# Reshaping a minibinder against a bacterial restriction enzyme domain protein

The target is a bacterial protein containing the N-terminal domain of a type I restriction enzyme R protein. Its binding site combines an exposed strand edge, running from T123 to L129, with a neighbouring loop and helix that carry K78, L81, M85 and L89.

Target sequence: MAINTEKARSEMIITPILQEVRRKANYQISLFYGMDFNVDAERGLNGYCDFVISRSKEQLTINAPVMIIVEAKNENIKGGLGQYMAAMLAAQIFHEQEENEIKTIYGAVTTGDIWKFLKLEGTYLFIDLNNYYIKELNKIIGILYQGIQG

Starting binder, 91 residues: EEEEDEEDVIVIFIRYEDGYIKVKIRKAAMEKMTSEEFDEFFEALFSIIEELQEDEGGKLSAEELNELFQKHFSGSRFPIEDFEIEFKRRQ

In silico complex, binder last:
């Protein structure tokens, strides 16, 4: 049974939640999978994240503004976050390169069952001390929906 | 030229119900970090956050908070002296 793998959690739990956020936004946002943000390889600043939500209808390429970056984890939400955090910084740089005024990147790290939320705003990284659990699904969707509103 | 110090830091802000912890890191220090160093930094930071959750209500003194940070960062490859830690609690 593959339901406990990171891929299974992504496909069976996380993706449906993100699609519901997209539906709640009347499909005015796009959802992308498996993003590689590589803005400064010389300094080792390259990032990866599992999901990107852009406030744009374009579904073939990622257009600014990127509003939410989500990282899926199998068990431990605190391990291996370096490339994810680099992806959040890279999204800000992407906005600067695209001359987009949005400077806030929202984030989530999740196993599907447990959700931890972050916000990178300018040079400030805000981390919500609370964890949110799947039994509070409406809160999770609400927080994500607020993130795409900016 | 001398008025650019505010742009030279990245601030990590952890909010309690009744206060916050602010961690300032020089931008130059962050730019020198490898991917492995980022992993170590954020794993340590999230471990600190987990201990703060266990401390129900955030009752640590400033000295105890400093000891907590040193506990989690003492084995890292970057010096904890690159961090400025500000703790404030509402009455």
């Amino acid at each position: 049974m593959a339901i406990n793998t990171e891929k299974a959690r992504s496909e069976m739990i996380i993706t449906p939640i993100l699609q519901e956020v997209r539906r709640k936004a009347n499909y005015q946002i796009s959802l992308f999978y498996g993003m590689d943000f590589n803005v400064d390889a010389e300094r080792g600043l390259n990032g990866y994240c599992d999901f990107v939500i852009s406030r744009s209808k374009e579904q073939l390429t990622i257009n600014a503004p990127v509003m939410i970056i989500v990282e899926a984890k199998n068990e431990n939400i605190k391990g291996g976050l370096g490339q994810y955090m680099a992806a959040m910084l890279a999204a800000q740089i992407f906005h600067e390169q695209e001359e987009n005024e949005i400077k806030t990147i929202y984030g989530a790290v999740t196993t599907g069952d447990i959700w931890k939320f972050l916000k990178l705003e300018g040079t400030y990284l805000f981390i919500d001390l609370n964890n949110y659990y799947i039994k509070e699904l409406n809160k999770i969707i609400g927080i994500l929906y607020q993130g795409i509103q900016g | 030229e001398e008025e650019e110090d505010e742009e030279d830091v990245i601030v990590i802000f952890i909010r309690y119900e009744d206060g916050y912890i602010k961690v300032k890191i020089r931008k130059a220090a962050m730019e020198k970090m490898t991917s492995e160093e980022f992993d170590e930094f954020f794993e340590a930071l999230f471990s600190i956050i987990e201990e703060l959750q266990e401390d129900e209500g955030g009752k640590l003194s400033a000295e105890e908070l400093n000891e907590l940070f040193q506990k989690h960062f003492s084995g890292s490859r970057f010096p904890i002296e690159d961090f400025e830690i500000e703790f404030k609690r509402r009455q």

At the outset, binder V11 and F13 make backbone hydrogen bonds to the target strand, while the binder's second helix lies alongside. Every structure and binding effect here is a computed prediction, not an experimental finding. Each step mutates the binder and is compared with the parent sequence, the best design up to that point.

## 1. K24→H

Modelled in complex with the target, the K24→H variant is seemingly a stronger binder. The lysine, in the binder's first strand, has no lasting contact, whereas histidine hydrogen-bonds to target T123 and rests against Y124. The binder also repositions: V11 releases the target strand, and binder G19 and I21 pair with target L129 and I127. This new pairing may matter as much as the histidine's own contacts. The variant becomes the parent sequence.

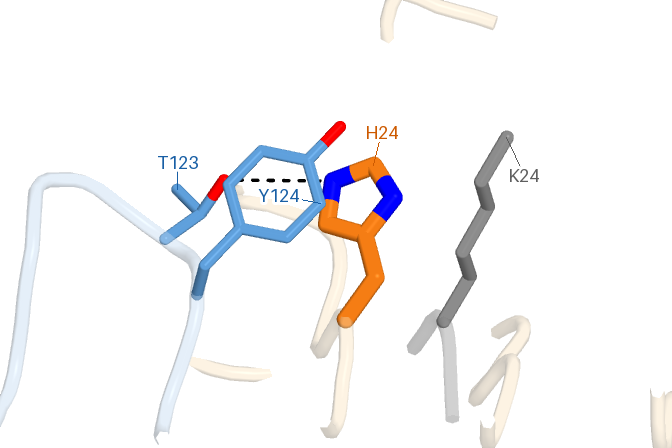
K24→H beside target T123 and Y124, with the old binder overlaid on the new pose, the old side chain gray, the new one orange and target residues blue. These views use one predicted model apiece and draw its polar contacts as dashes; only those that persist from model to model count as bonds in the text.

## 2. I21→R and E43→D

Consider I21→R with E43→D, which greatly worsens predicted binding. Arginine gives up the strand's backbone bond to target I127 and its packing on L129. In the second helix, the shorter aspartate leaves target K78 and only grazes G79. The binder slips back toward its original V11 pairing, and either mutation could contribute.

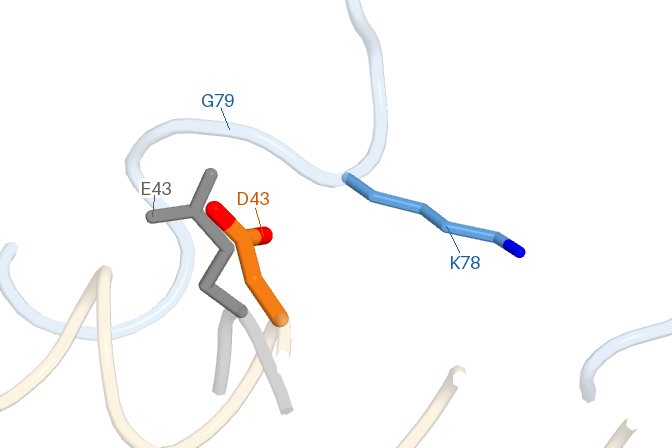
E43→D with target K78 and G79.

## 3. Q53→M

The Q53→M variant is predicted to engage the target about as strongly as the parent sequence. This second-helix position trades a hydrogen bond to the backbone of target L129 for nonpolar contact with the same residue. The two seem roughly interchangeable, and glutamine stays.

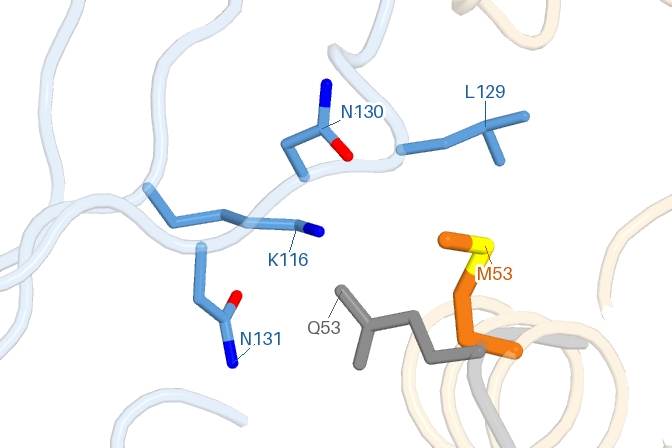
Q53→M with target K116, L129, N130 and N131.

## 4. G19→T

G19→T is probably a looser binder in the model. The glycine, in the loop before the first strand, bonds to the backbone of target L129. Threonine loses that bond, binder I21 lets go of target I127, and the V11 pairing returns. A side chain that branches so near the backbone may fit this loop poorly.

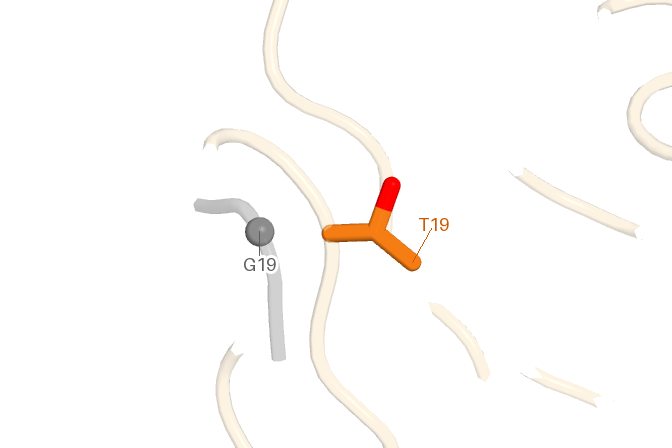
G19→T, with the old binder overlaid on the new pose and no target residue near enough to draw.

## 5. G19→E, I25→V, F38→I and D39→Y

The variant with G19→E, I25→V, F38→I and D39→Y appears weaker when modelled. Positions 19 and 25 lose their backbone bonds to target L129 and T123, at opposite ends of the strand pairing. In the second helix, I38 still touches target M85 and L89, but Y39 only packs on G82 and Q83, where aspartate hydrogen-bonded to the L81 and G82 backbone. The pose shifts, and no single mutation can be blamed.

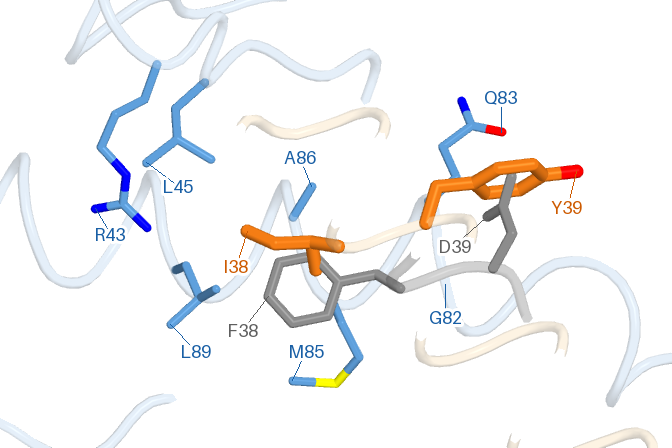
F38→I and D39→Y among target residues including G82, Q83, M85 and L89.

## 6. K22→S and H24→L

Now take K22→S with H24→L, which sharply reduces predicted binding. In the parent sequence, K22 lies against target Y124 and F126, and H24 meets T123 and Y124. Neither replacement keeps a steady contact. Serine is probably too short to cover the rings, and leucine lacks histidine's hydrogen-bonding side chain.

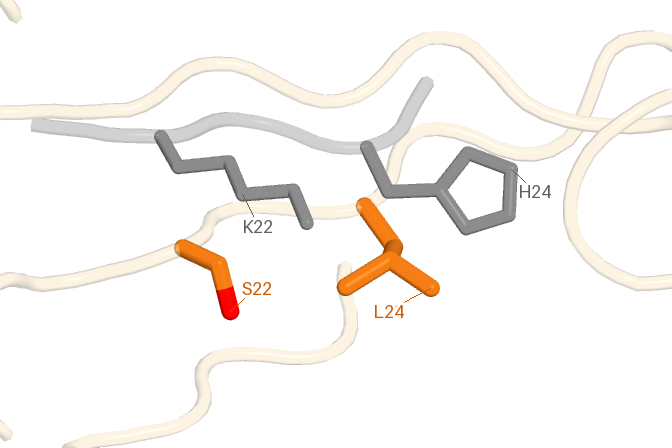
K22→S and H24→L, with the old binder overlaid on the new pose and no target residue near enough to draw.

## 7. I12→P, G19→S, F38→K and I49→L

The variant carrying I12→P, G19→S, F38→K and I49→L is expected to engage the target more strongly. Proline gives loop position 12 a contact with target Q146, and as the pose shifts, binder V11 reaches target I143. The small S19 keeps the backbone bond to target L129 and adds packing there. K38 exchanges target M85 and L89 for a hydrogen bond to the G44 backbone, while L49 preserves contact with target I127 and L129. The credit cannot be divided, and all four enter the parent sequence.

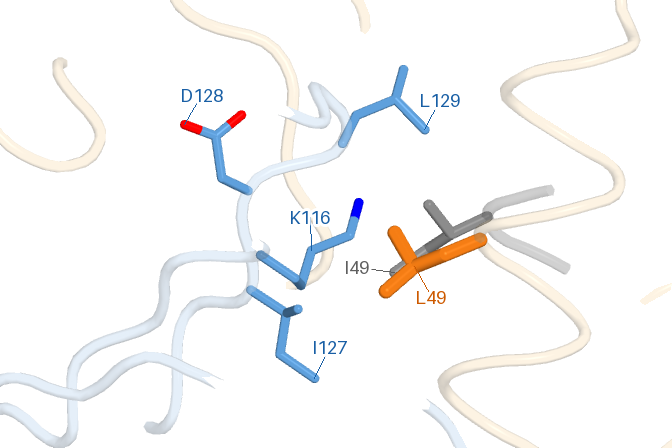
I49→L with target K116, I127, D128 and L129.

## 8. D8→A and I21→L

D8→A with I21→L is probably tighter, going by the model. Position 8 sits in a loop and has no steady target contact either way. L21 keeps the backbone bond to target I127, and binder F42 gains packing on target L81. These small differences do not clearly explain the gain. Both mutations carry forward.

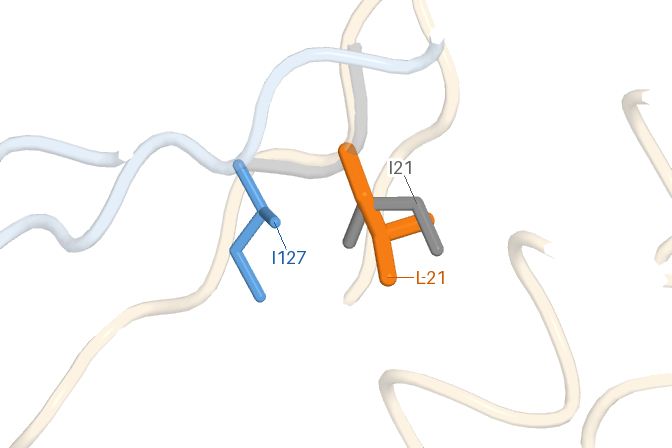
I21→L with target I127.

## 9. L49→F and L52→I

Modelled with the target, the L49→F and L52→I variant looks like a much weaker binder. Both sit in the second helix, and both touch more: F49 adds target K116 and D128, and I52 settles against L129. However, binder F46 loses target K116, and binder D39 loses its bond to the target L81 backbone. The extra bulk may disturb how the helix sits.

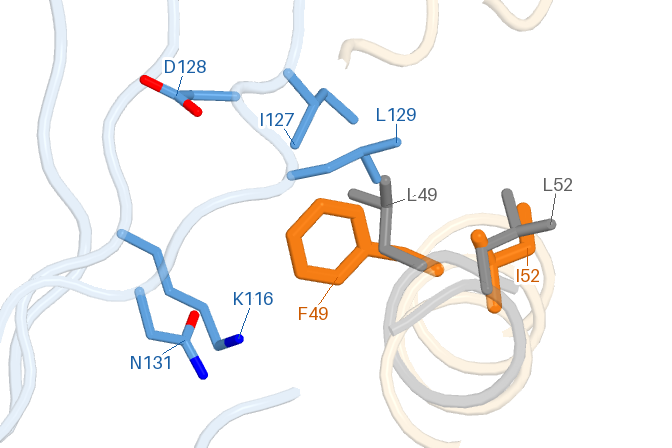
L49→F and L52→I among target residues including K116, I127, D128 and L129.

## 10. Y20→F

Consider Y20→F, which tends to worsen predicted binding. Both rings pack on target F126 from the binder's first strand, and only a hydroxyl is removed. The contacts do not explain the loss.

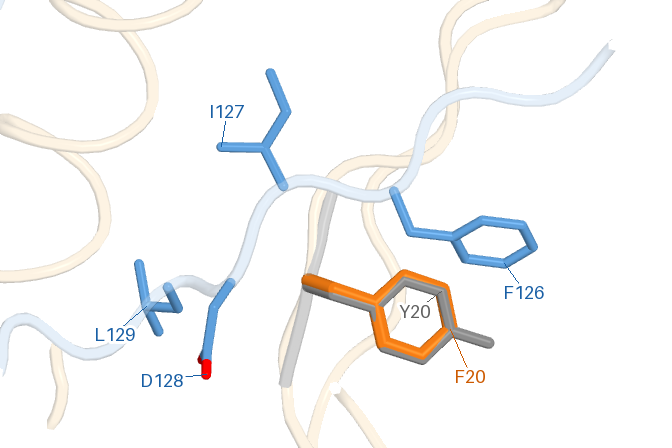
Y20→F with target F126, I127, D128 and L129.

## 11. A8→R, D39→E, L49→G and F87→Y

The A8→R, D39→E, L49→G and F87→Y variant is predicted to engage the target less strongly. R8 finds no steady partner, E39 extends its backbone contacts to target Q83, and Y87, in the second strand, stays on target L129. Glycine at 49 abandons target I127 and scarcely reaches L129. Losing that hydrophobic side chain is a plausible cause, especially as glycine also tends to destabilize helices, but it is not tested alone.

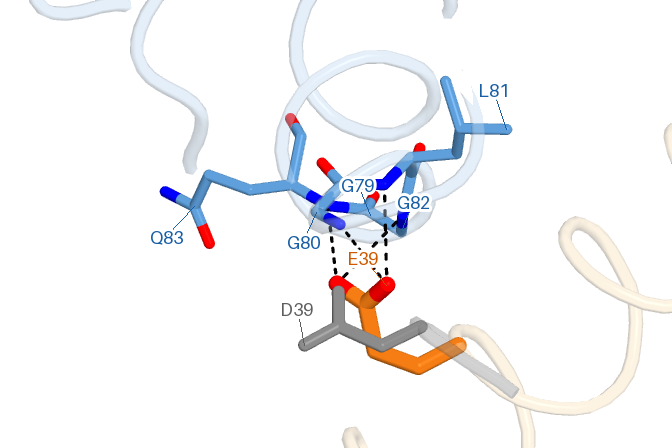
D39→E with target G79 through Q83.

## 12. E43→G and L45→E

E43→G with L45→E is probably far looser in the model. Glycine removes most of the contact with target K78. E45 still touches target I127, but sets a charge against a hydrophobic side chain. Either change to the second helix could be costly.

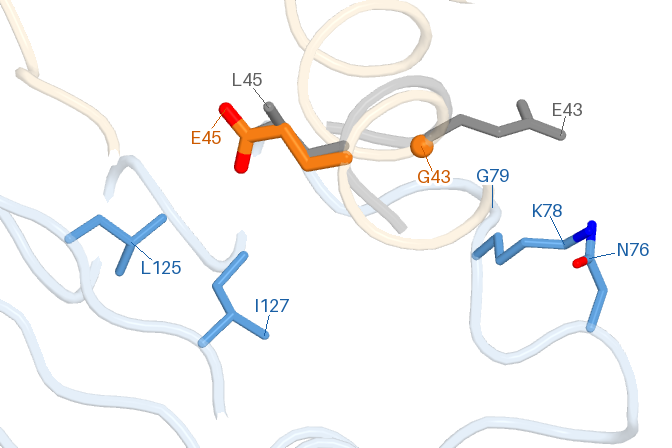
E43→G and L45→E among target residues including K78 and I127.

## 13. I25→P, F42→Y, L45→F and F46→L

The variant with I25→P, F42→Y, L45→F and F46→L is seemingly a far weaker binder, and the model cannot place it reliably. In the parent sequence, these positions cover target L81, M85, L89, L125 and I127, the site's hydrophobic centre. Proline also lacks the backbone NH that I25 may use to bond with target T123. Without a dependable pose, the cause remains uncertain.

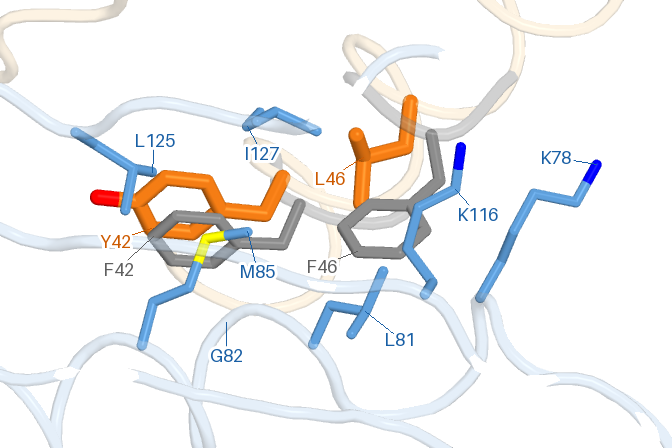
F42→Y and F46→L among target residues including L81, M85, L125 and I127.

## 14. R15→P and F42→L

Take R15→P with F42→L, which greatly worsens predicted binding. L42 keeps target L81 and M85 but no longer reaches L125. Position 15 has no steady contact before or after, yet as the pose shifts, neighbouring I14 loses target L118 and its bond to K119. Proline may distort the loop while leucine underfills the centre.

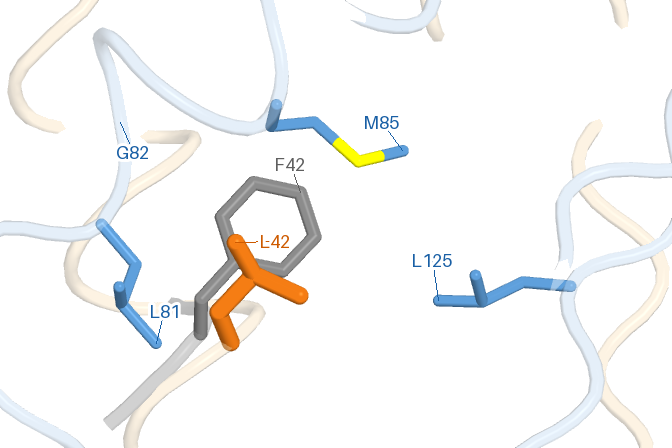
F42→L with target L81, G82, M85 and L125.

## 15. L52→I and F87→Y

The L52→I and F87→Y variant is expected to hold the target less strongly. I52 packs on target L129, which leucine only brushes, and Y87 keeps phenylalanine's contact with it. Farther away, binder I14 loses target L118 and K119, and binder I25 loses target L89. Those losses may outweigh the local gain.

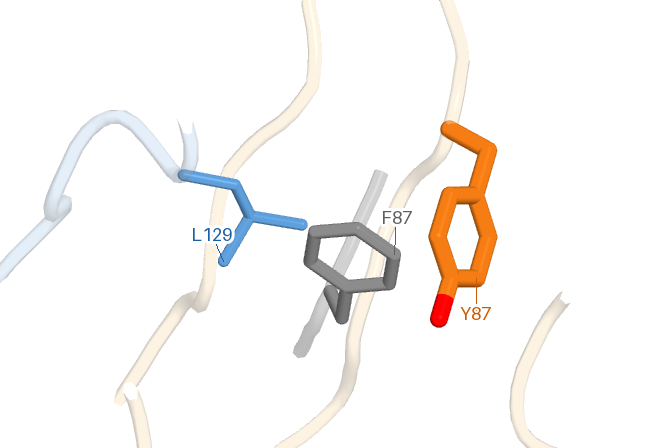
F87→Y with target L129, with the old binder overlaid on the new pose.

## 16. S19→L and E31→D

S19→L with E31→D is probably much looser in the model. Leucine touches target L129 but loses the backbone bond, echoing threonine and glutamate at this position. In the first helix, the shorter D31 gives up the salt bridge to target R43. Each mutation removes a polar link, so their effects cannot be separated.

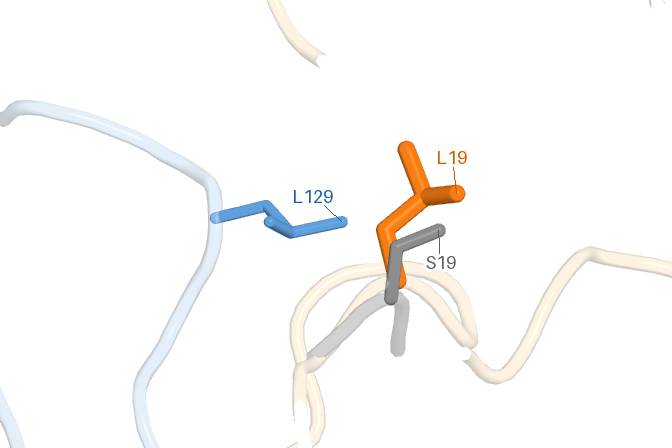
S19→L with target L129.

## 17. E43→D

Modelled as a single mutation, E43→D seemingly gives a weaker binder. Aspartate gains hydrogen bonds to the backbone of target G79 and G80, but leaves K78, as it does in step 2. Glutamate's longer reach toward that positively charged lysine appears to be worth more than the new bonds.

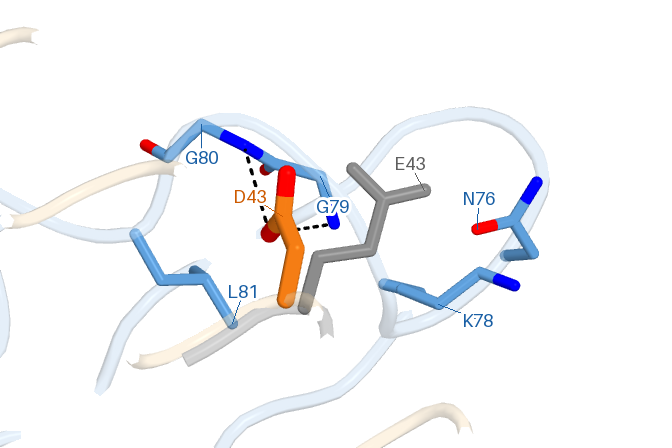
E43→D among target residues including K78, G79 and G80.

## 18. I10→Y, I14→N, K38→M and F42→L

Consider I10→Y, I14→N, K38→M and F42→L, which together sharply reduce predicted binding. I14 lies across target L118, K119 and F126 through D128, and asparagine trades that broad packing for hydrogen bonds to target D128 and Y132 and contact with I143. Y10 loses a faint touch on target Q146, M38 gains target M85 and A86, and L42 again misses target L125. The pose shifts, and the lost hydrophobic packing is a likely contributor.

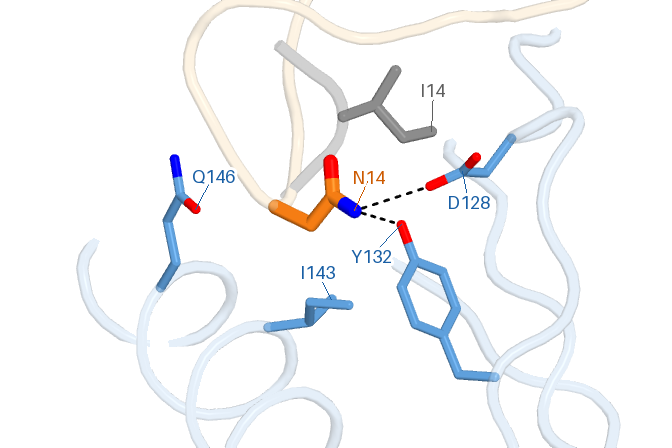
I14→N with target D128, Y132, I143 and Q146, with the old binder overlaid on the new pose.

## The resulting design

The best design comes from step 8 and carries D8→A, I12→P, G19→S, I21→L, K24→H, F38→K and I49→L. It is predicted to bind far better than the starting binder, with a confidently modelled interface.

Final sequence: EEEEDEEAVIVPFIRYEDSYLKVHIRKAAMEKMTSEEKDEFFEALFSILEELQEDEGGKLSAEELNELFQKHFSGSRFPIEDFEIEFKRRQ

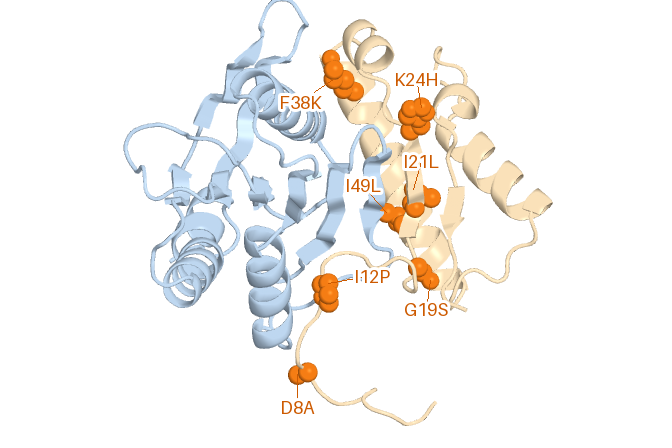
The final complex, with the target pale blue, the binder pale orange and side chains that differ from the start as orange spheres.

## What this target wants

The predictions favor a binder that pairs with the target's strand edge, with binder positions 19, 21, 23 and 25 bonding to target L129, I127, L125 and T123. Position 19 does best with glycine or serine, and 21 with leucine or isoleucine. Binder Y20, K22 and H24 cover target F126, Y124 and T123, with histidine preferred to lysine at 24 and tyrosine to phenylalanine at 20.

Hydrophobic side chains flank that pairing: F13 and I14 in the binder's loop, and F42, L45, F46 and L49 in its second helix. Around them, the favored designs use glutamates long enough to reach target R43 from position 31 and target K78 from 43 and 50, with D39 bonding to the backbone of target L81 and G82.

The predictions argue against larger residues at 19, shorter acids at 31 and 43, a smaller residue at 42, charge at 21 or 45, and either glycine or an aromatic ring at 49. Most of these warnings come from combined mutations and are tentative. Across the site, added contacts are not enough for a better prediction when the strand pairing or hydrophobic packing gives way.